The binder covered an exposed strand edge on the bacterial small ribosomal subunit protein bS6, along with the hydrophobic sheet face and the helix beside it. A surface like this offers backbone groups for hydrogen bonding and greasy side chains to rest against.

The target's sequence: MNKYELTVILEGKATAAKKKSVLETLEKSIKLLEGKIEKTEDWGVKELFHEIRKVKEGLYLHMPFELLAKSIKPLEIKLKAEENILRYLIVRTEAQK

The starting binder, a 125-residue nanobody: EVQLVESGGGLVQPGGSLTLSCAASGFTVSDRLSAWYRQAPGKKRELVAGISTDGSTHYMDSVKGRFTISRDNAKNSVYLQMNSLRAEDTAVYYCATTLYIVYGDGFFYDVLGLWGQGTLVTVSS

Modelled complex:
């Protein structure tokens, strides 16, 4: 099991129902892959500021989780298939060589 | 130990070309976000170009169409091809990567934490 942090971005006007649906899908997907969700954080609507991209506003959800390294690709496939997720980033938070 | 070593800087005339190289050691560069930054005297360090783990590239507007970032996984290296150079491109160029392995859509989230020593590019007639 490796430690990761998932950040997903939904549209800024996402309804509470859409947010709940996305969170349930993420939780089910991680559990099906035998992962463990540490917690779920709603970071609210933010402007994404990146030095070489245009600012993009969205609803940010953050989820520290644990997963087997072999299961990251299956998780990415699920994340890319979710129409309500505009962008995602997974960061492996442990130093591994 | 992990490190990034830049090379390829030098003096070049306006309109000329240079290729900067960034050799990574102690980790696999293709698992990370990688970028080139530059800093001219008296200015803030600015992002020039980036390359994501999936190979997607991003450029600042003033270099778009002139500079190309690339990665050679067999050589564990990142490159910046600089064409049609201008005096305003004069700067110290730095290679940077994330400290951690990342997956996803790239540069909407700044996690760069490992930096090289820099290589000087001077564009002068």
């Amino acid at each position: 099991m490796n430690k990761y942090e998932l950040t997903v971005i939904l549209e800024g006007k996402a309804t509470a129902a859409k947010k709940k649906s996305v969170l349930e899908t993420l939780e089910k997907s991680i559990k099906l892959l035998e992962g463990k969700i540490e917690k779920t954080e709603d970071w609210g609507v933010k402007e994404l500021f990146h030095e070489i991209r245009k600012v993009k506003e969205g609803l940010y959800l953050h989820m520290p989780f644990e997963l087997l390294a072999k299961s990251i690709k299956p998780l990415e496939i699920k994340l890319k298939a979710e129409e309500n997720i505009l962008r995602y980033l997974i960061v492996r938070t442990e130093a591994q060589k | 130990e992990v490190q990034l070593v830049e090379s390829g800087g030098g003096l070049v005339q306006p309109g000329g070309s240079l290729t900067l190289s960034c050799a990574a050691s102690g980790f696999t560069v293709s698992d990370r976000l990688s970028a080139w930054y530059r800093q001219a005297p008296g200015k803030k360090r600015e992002l020039v170009a980036g390359i994501s783990t999936d190979g997607s590239t991003h450029y600042m507007d003033s270099v778009k169409g002139r500079f190309t970032i690339s990665r050679d996984n067999a050589k564990n290296s990142v490159y910046l091809q600089m064409n049609s150079l201008r005096a305003e491109d004069t700067a110290v160029y730095y290679c940077a990567t994330t400290l951690y392995i990342v997956y996803g859509d790239g540069f909407f989230y700044d996690v760069l934490g490992l930096w090289g020593q820099g290589t000087l590019v001077t564009v002068s007639s």

Residues are numbered sequentially along each chain, not by an antibody scheme. Every structure, gain and loss described here was computed rather than measured.

At the start, the binder's CDR3 loop ran alongside the target strand, with I101, Y103 and D105 making backbone hydrogen bonds to target R92, I90 and Y88, respectively. Binder Y100, V102 and F108 covered a patch formed by target I9, L89 and V91, while Y103 reached I72 and E76 on the target's helix. Each trial altered the best design so far, the baseline.

The first trial combined G104Q and Y109D in CDR3. G104 had grazed target E76, Y88 and L89, and Y109 had no lasting contact. The variant was predicted to bind less avidly than the baseline and was set aside. It could not be placed reliably on the target, so contacts offered no explanation, and neither change could be singled out.

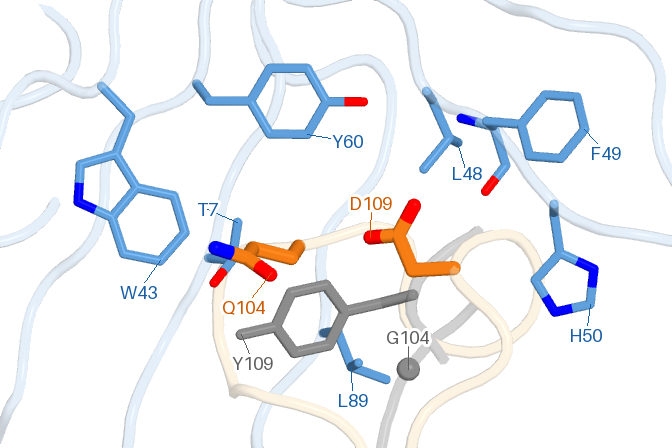
G104Q and Y109D overlaid on the earlier pose, with old side chains in gray, new ones in orange and target residues, including F49, Y60 and L89, in blue. The close-ups each come from a single predicted structure, whose polar contacts are dashed; some don't hold up in repeat predictions, and the text doesn't count them.

Next came R32I in CDR1, where the arginine had only brushed target Q96. The interface was predicted to bind worse, and R32 stayed. No dependable pose emerged. Such a faint contact hardly accounts for the loss, though the arginine may have helped to shape the binder's own loops.

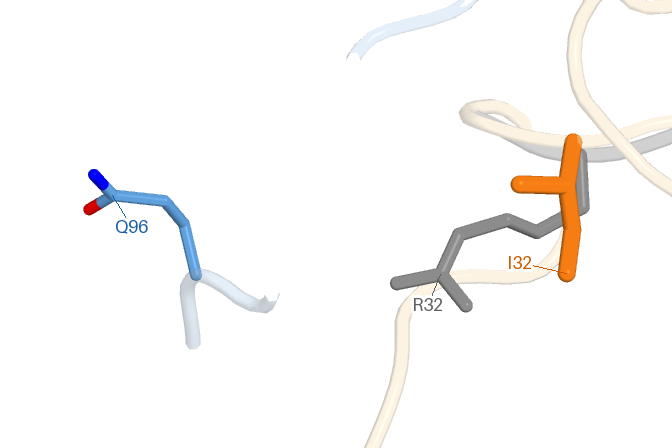
R32I overlaid on the earlier pose, with target Q96.

V102L and F107P were tried together in CDR3. V102 had nestled against target L89 and V91, while F107 had skimmed target H50. The computed effect was unfavorable for binding, and both were dropped. The bound arrangement was uncertain. Leucine may have crowded a snug site, or proline may have bent the loop out of shape.

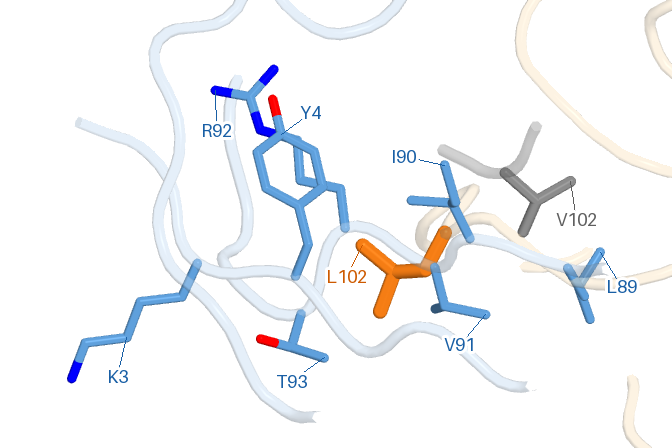
V102L overlaid on the earlier pose, with target L89, I90, V91 and R92.

Y100N replaced a CDR3 tyrosine that had leaned on target V91. With asparagine present, the binder's hold was expected to tighten, and this variant became the baseline. N100 still lay against V91, so the contacts did not explain the gain. Perhaps a compact polar side chain fitted more easily than a large ring where the strand pairing began.

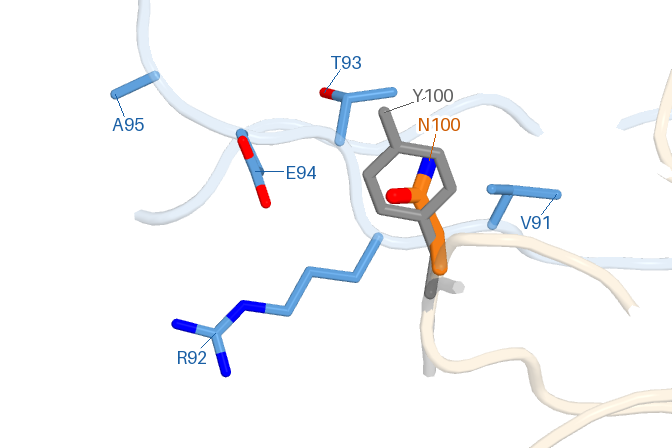
Y100N with target V91, R92 and T93.

G104L put a branched hydrocarbon on the glycine that lightly touched target E76, Y88 and L89. Binding was predicted to weaken sharply, and the change was discarded. The variant had no trustworthy pose, but a plausible reading is that the loop ran too close to the target here to accommodate leucine.

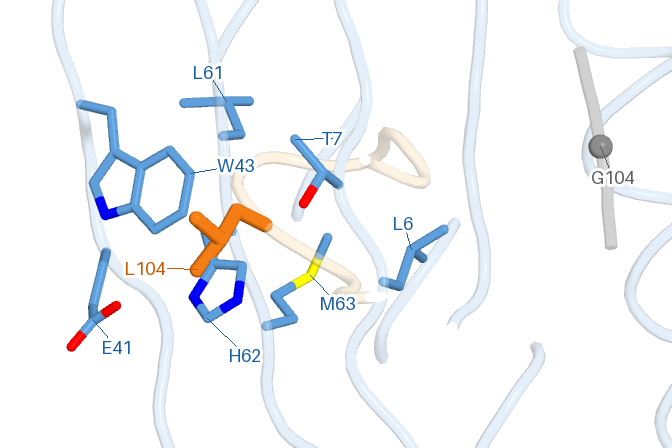
G104L overlaid on the earlier pose, with target residues including T7, W43 and H62.

F108H and V111Y altered two hydrophobic CDR3 residues. F108 had covered target T7, I9, Y60 and L89, and V111 had also rested on L89. This variant was predicted to engage the target far less strongly than the baseline, which was kept. No clear pose was found. A more polar ring at 108 or extra bulk at 111 could have disturbed the packing around L89.

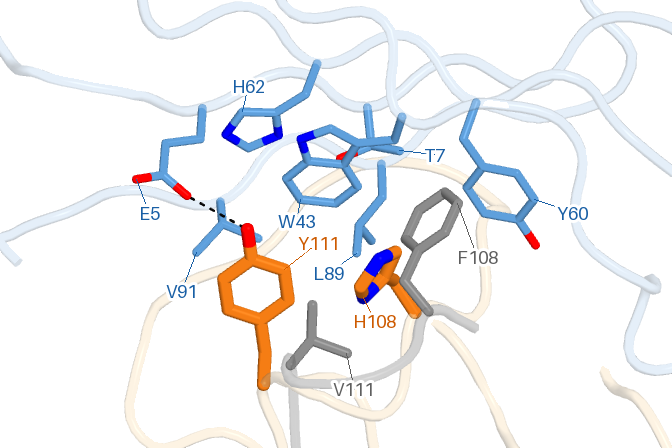
F108H and V111Y with target T7, Y60, L89 and V91.

The next trial paired I101V with D105S. Binder I101 and D105 had made backbone hydrogen bonds to target R92 and Y88, and in this baseline D105 also formed a salt bridge with target R87. The variant was predicted to bind less avidly and was not kept. The backbone bonds survived, but the salt bridge vanished, as did binder L33's contact with target L89. Losing the charge may have mattered, although this trial could not separate the changes.

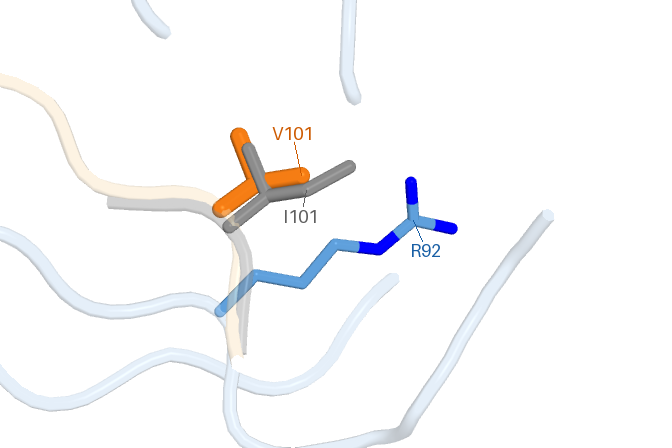
I101V with target R92.

I101V was then tested alone, trimming a carbon from the residue paired with target R92. The modelled interface bound worse, so isoleucine remained. Valine kept the backbone bond, and binder D105 gained packing against target R87, which left the loss unexplained by contacts. Isoleucine's extra reach may have helped to support the paired strands.

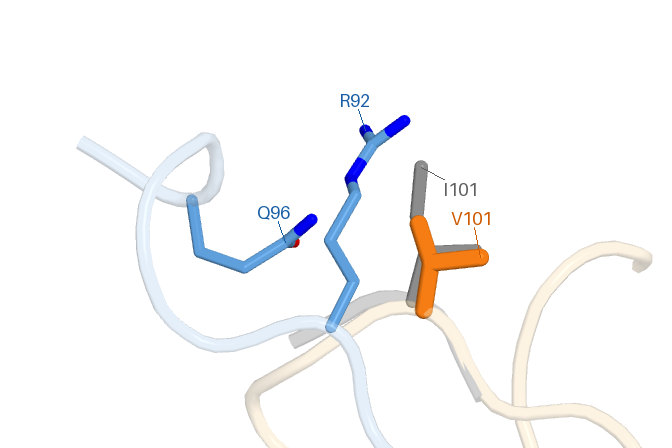
I101V with target R92 and Q96.

G104S added a small hydroxyl-bearing side chain where glycine had skirted target E76, Y88 and L89. The predicted effect was favorable, and the change joined Y100N in the baseline. S104 hydrogen-bonded to the backbone of Y88 and sat against L89. Binder D105 exchanged its backbone pairing for packing on target R87 and Y88, binder F108 reached R87, and binder L33 left L89. Serine was probably small enough to fit while satisfying a polar group on the strand edge.

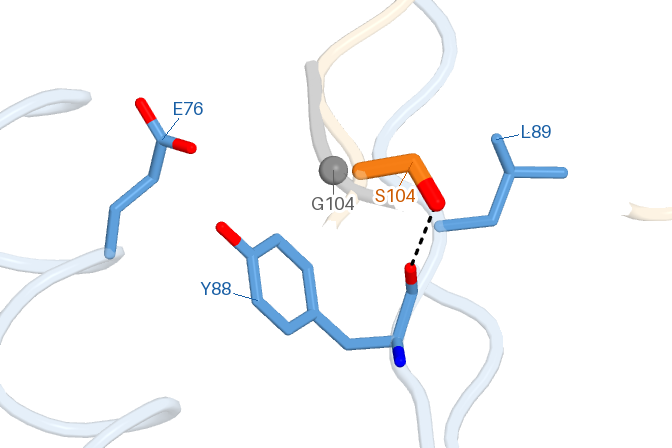
G104S with target E76, Y88 and L89.

H58Y in CDR2 came with V111D in CDR3. H58 had lain against target F49 and H50, and V111 against target L89. With both changes present, the hold was predicted to tighten, and both were carried forward. Y58 rested on H50, while D111 made no stable contact.

Elsewhere, binder D54 gained a salt bridge to target K80, and the backbone of binder G106 bonded to target R87. Binder F107 took over target I9 as F108 left I9, R87 and Y88. This rearrangement may have produced the gain, but neither change can take the credit alone.

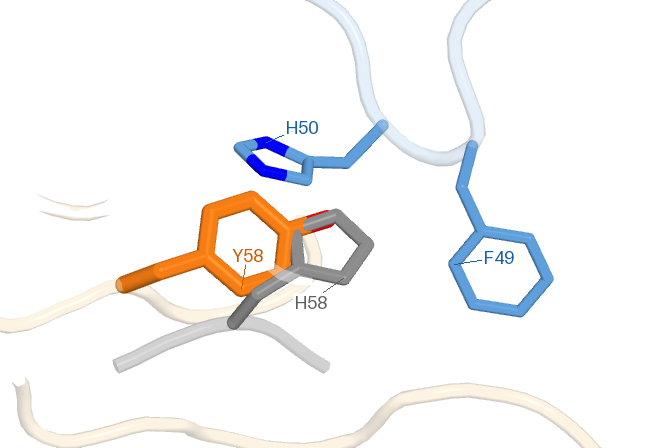
H58Y with target F49 and H50.

Y58N and Y109F replaced two binder tyrosines, the first seated on target H50 and the second just reaching target F49 and L89. Binding was expected to weaken greatly, and the baseline stood. F109 settled on L89, but N58 had no steady partner. Binder F108 lost its hold on H50, and G106 its bond to target R87. Loosening around the target's H50 loop was a plausible cause, whichever change set it off.

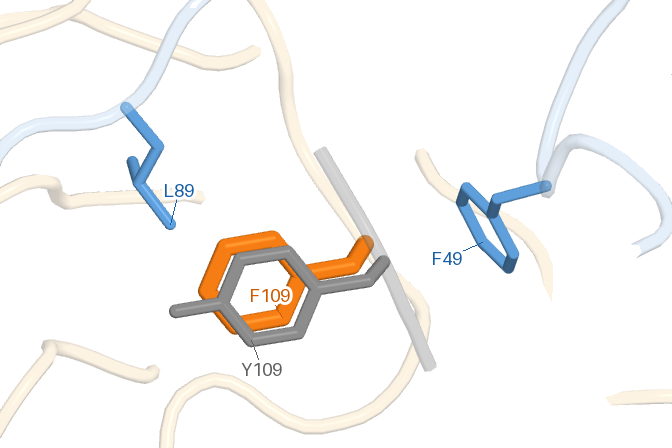
Y109F with target F49 and L89.

Y109P put proline in place of that same tyrosine at the fringe of target F49 and L89. The modelled variant engaged the target much less strongly and was dropped. P109 made no lasting contact and the binder shifted, breaking the links from its D54, N100 and G106 to target K80, R92 and R87. Proline's restricted backbone probably distorted CDR3, which suggests that a residue can matter even when it touches little.

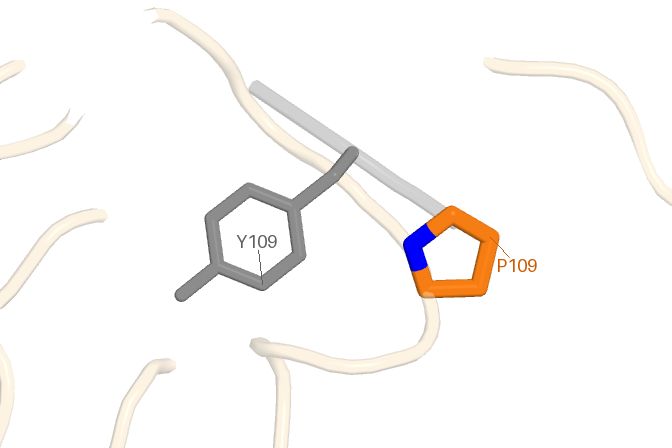
Y109P, with the old binder overlaid on the new pose and no target residue near enough to draw.

D105S was now tried alone. In this baseline, the aspartate lay against target R87 and Y88 and hydrogen-bonded to the Y88 backbone. The computed effect was unfavorable, so D105 stayed. Serine still bonded to Y88, and binder F108 gained packing on target I9, Y60 and R87. However, the binder lost D54's salt bridge and the hydrogen bonds from N100 and S104 to the target backbone. Aspartate may have positioned the loop better beside the positive R87.

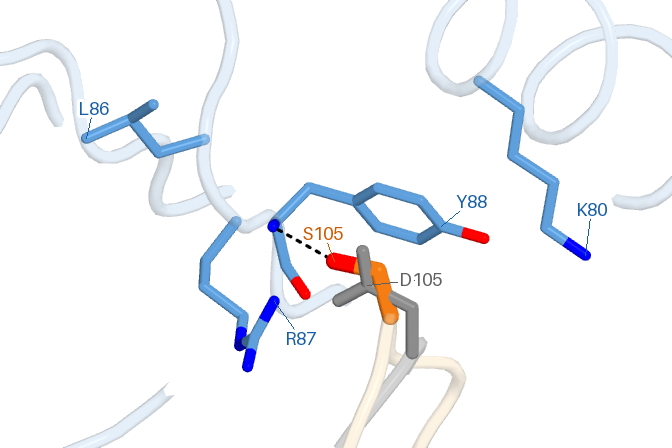
D105S with target K80, L86, R87 and Y88.

S104N and G106S enlarged two small CDR3 residues. S104 had bonded to the backbone of target Y88 and touched L89, while G106's backbone had bonded to target R87. With this pair in place, the hold was predicted to loosen greatly, and neither was kept. N104 pressed against Y88 and L89 without serine's hydrogen bond, while S106 touched and bonded to R87. Binder V102 came off target V91, and D105 and F108 lost hydrogen bonds. Added bulk at either site may have pushed the loop out of place.

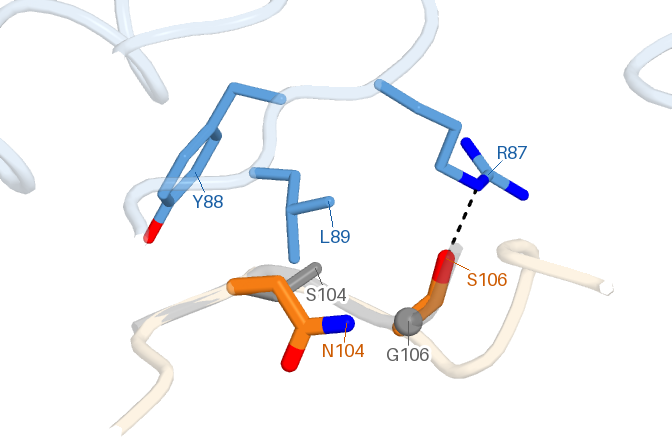
S104N and G106S with target R87, Y88 and L89.

V102P and S104K followed. V102 had covered target L89 and V91, and S104 had linked to the target's Y88 backbone. Binding was expected to weaken severely, leaving the baseline as it was. There was no reliable pose to inspect. Proline generally disrupts strands, and lysine is long for a site that seemed cramped, so either could have been responsible.

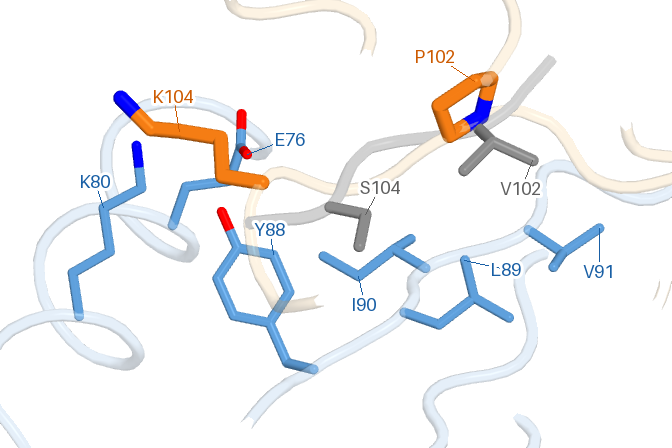
V102P and S104K overlaid on the earlier pose, with target E76, Y88, L89 and V91.

S104L exchanged the serine that bonded to target Y88 and touched L89 for a hydrophobic residue. The variant was computed to engage the target far less strongly, and serine stayed. No pose could be assigned with confidence, but the result echoed G104L. Leucine was probably too large, and its side chain could not supply the hydrogen bond.

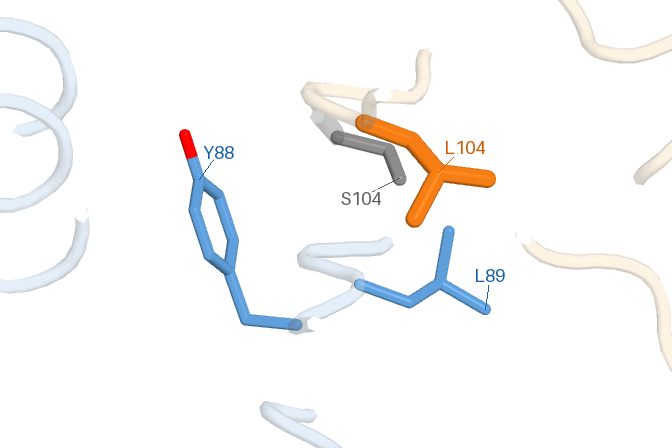
S104L with target Y88 and L89.

D105E lengthened the acidic residue that sat against target R87 and Y88 and bonded to the Y88 backbone. The variant was predicted to bind less avidly and was set aside. E105 lay against target K80 and Y88, and its backbone bonded to R87, but the bond to Y88 was gone, as was binder F108's packing on target H50. Charge alone was apparently not enough, and aspartate's shorter reach seemed to matter.

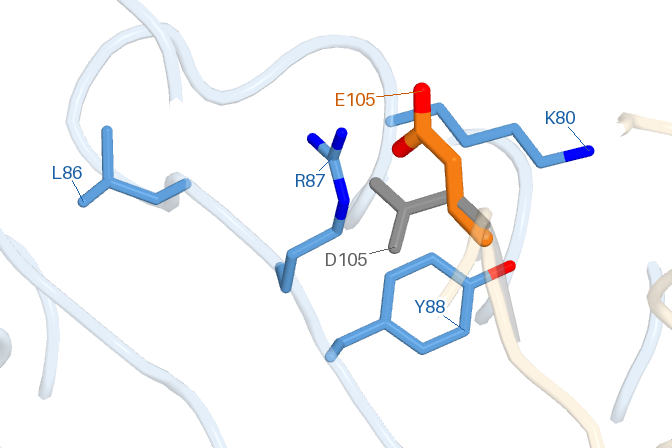
D105E with target K80, L86, R87 and Y88.

D105S and Y109P were then combined, replacing the aspartate on target R87 and Y88 and the tyrosine near target F49 and L89. The interface was predicted to bind worse, and the baseline was retained. S105 bonded to Y88, while P109 had no steady contact. The binder shifted, so that its D110 and D111 formed salt bridges with R87, but its L47, D54 and Y58 parted from target F49, K80 and H50. The new bridges may explain why the loss was milder than with Y109P alone.

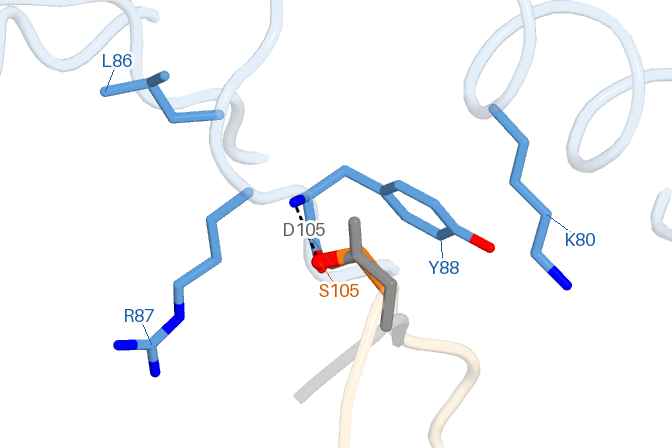
D105S with target K80, L86, R87 and Y88.

F108P replaced a residue that both lay against target H50 and hydrogen-bonded to it through the backbone. The predicted effect was strongly unfavorable, and F108 stayed. P108 merely grazed target I9, Y60 and R87, and binder L47, D54 and N100 lost links to target F49, K80 and R92. Proline has neither an aromatic ring nor a backbone NH, so it probably could not anchor this part of the loop.

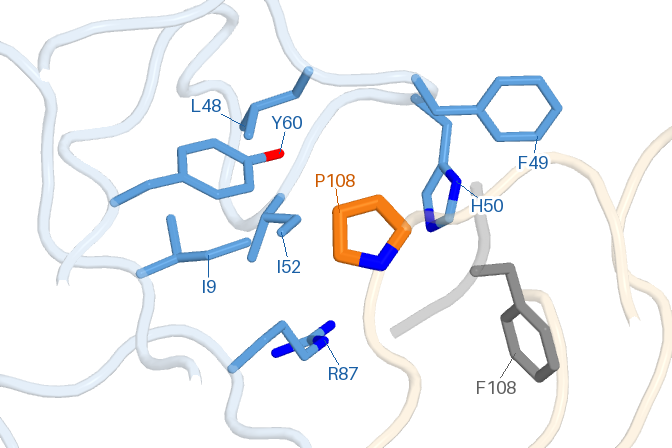
F108P with target I9, F49, H50, Y60 and R87.

The best design overall carried H58Y, Y100N, G104S and V111D, and it was predicted to bind far better than the start, with a confidently modelled interface.

Its sequence: EVQLVESGGGLVQPGGSLTLSCAASGFTVSDRLSAWYRQAPGKKRELVAGISTDGSTYYMDSVKGRFTISRDNAKNSVYLQMNSLRAEDTAVYYCATTLNIVYSDGFFYDDLGLWGQGTLVTVSS

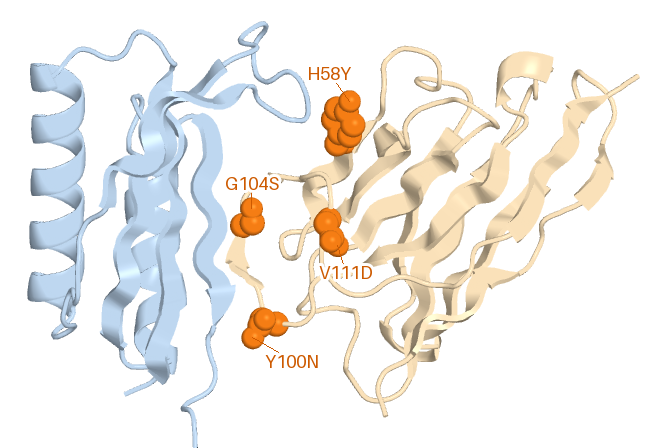
The whole final complex, with the target in pale blue, the binder in pale orange and side chains that differ from the start as orange spheres.

For this target, the predictions favored a CDR3 that followed the strand from target R87 to R92, with binder positions 100 to 108 carrying most of the interface. They preferred asparagine over tyrosine at 100 and isoleucine over valine at 101. Hydrophobic V102 covered target L89 and V91, and aromatic Y103, which was never varied, reached the helix. Position 104 did best with a small hydrogen-bonding serine, and 105 with the short acid aspartate, next to G106 and its backbone bond to target R87.

Around that core, the favored design placed aromatic F107 on target I9 and Y60, and aromatic Y58 and F108 on target H50. Binder L47 and D110 met target F49, and acidic D54 paired with target K80. Aspartate at binder position 111 was supported only in combination with Y58. The predictions argued against side chains larger than serine at 104, against neutralizing or lengthening the acid at 105, and against proline in CDR3, most clearly at 108 and 109.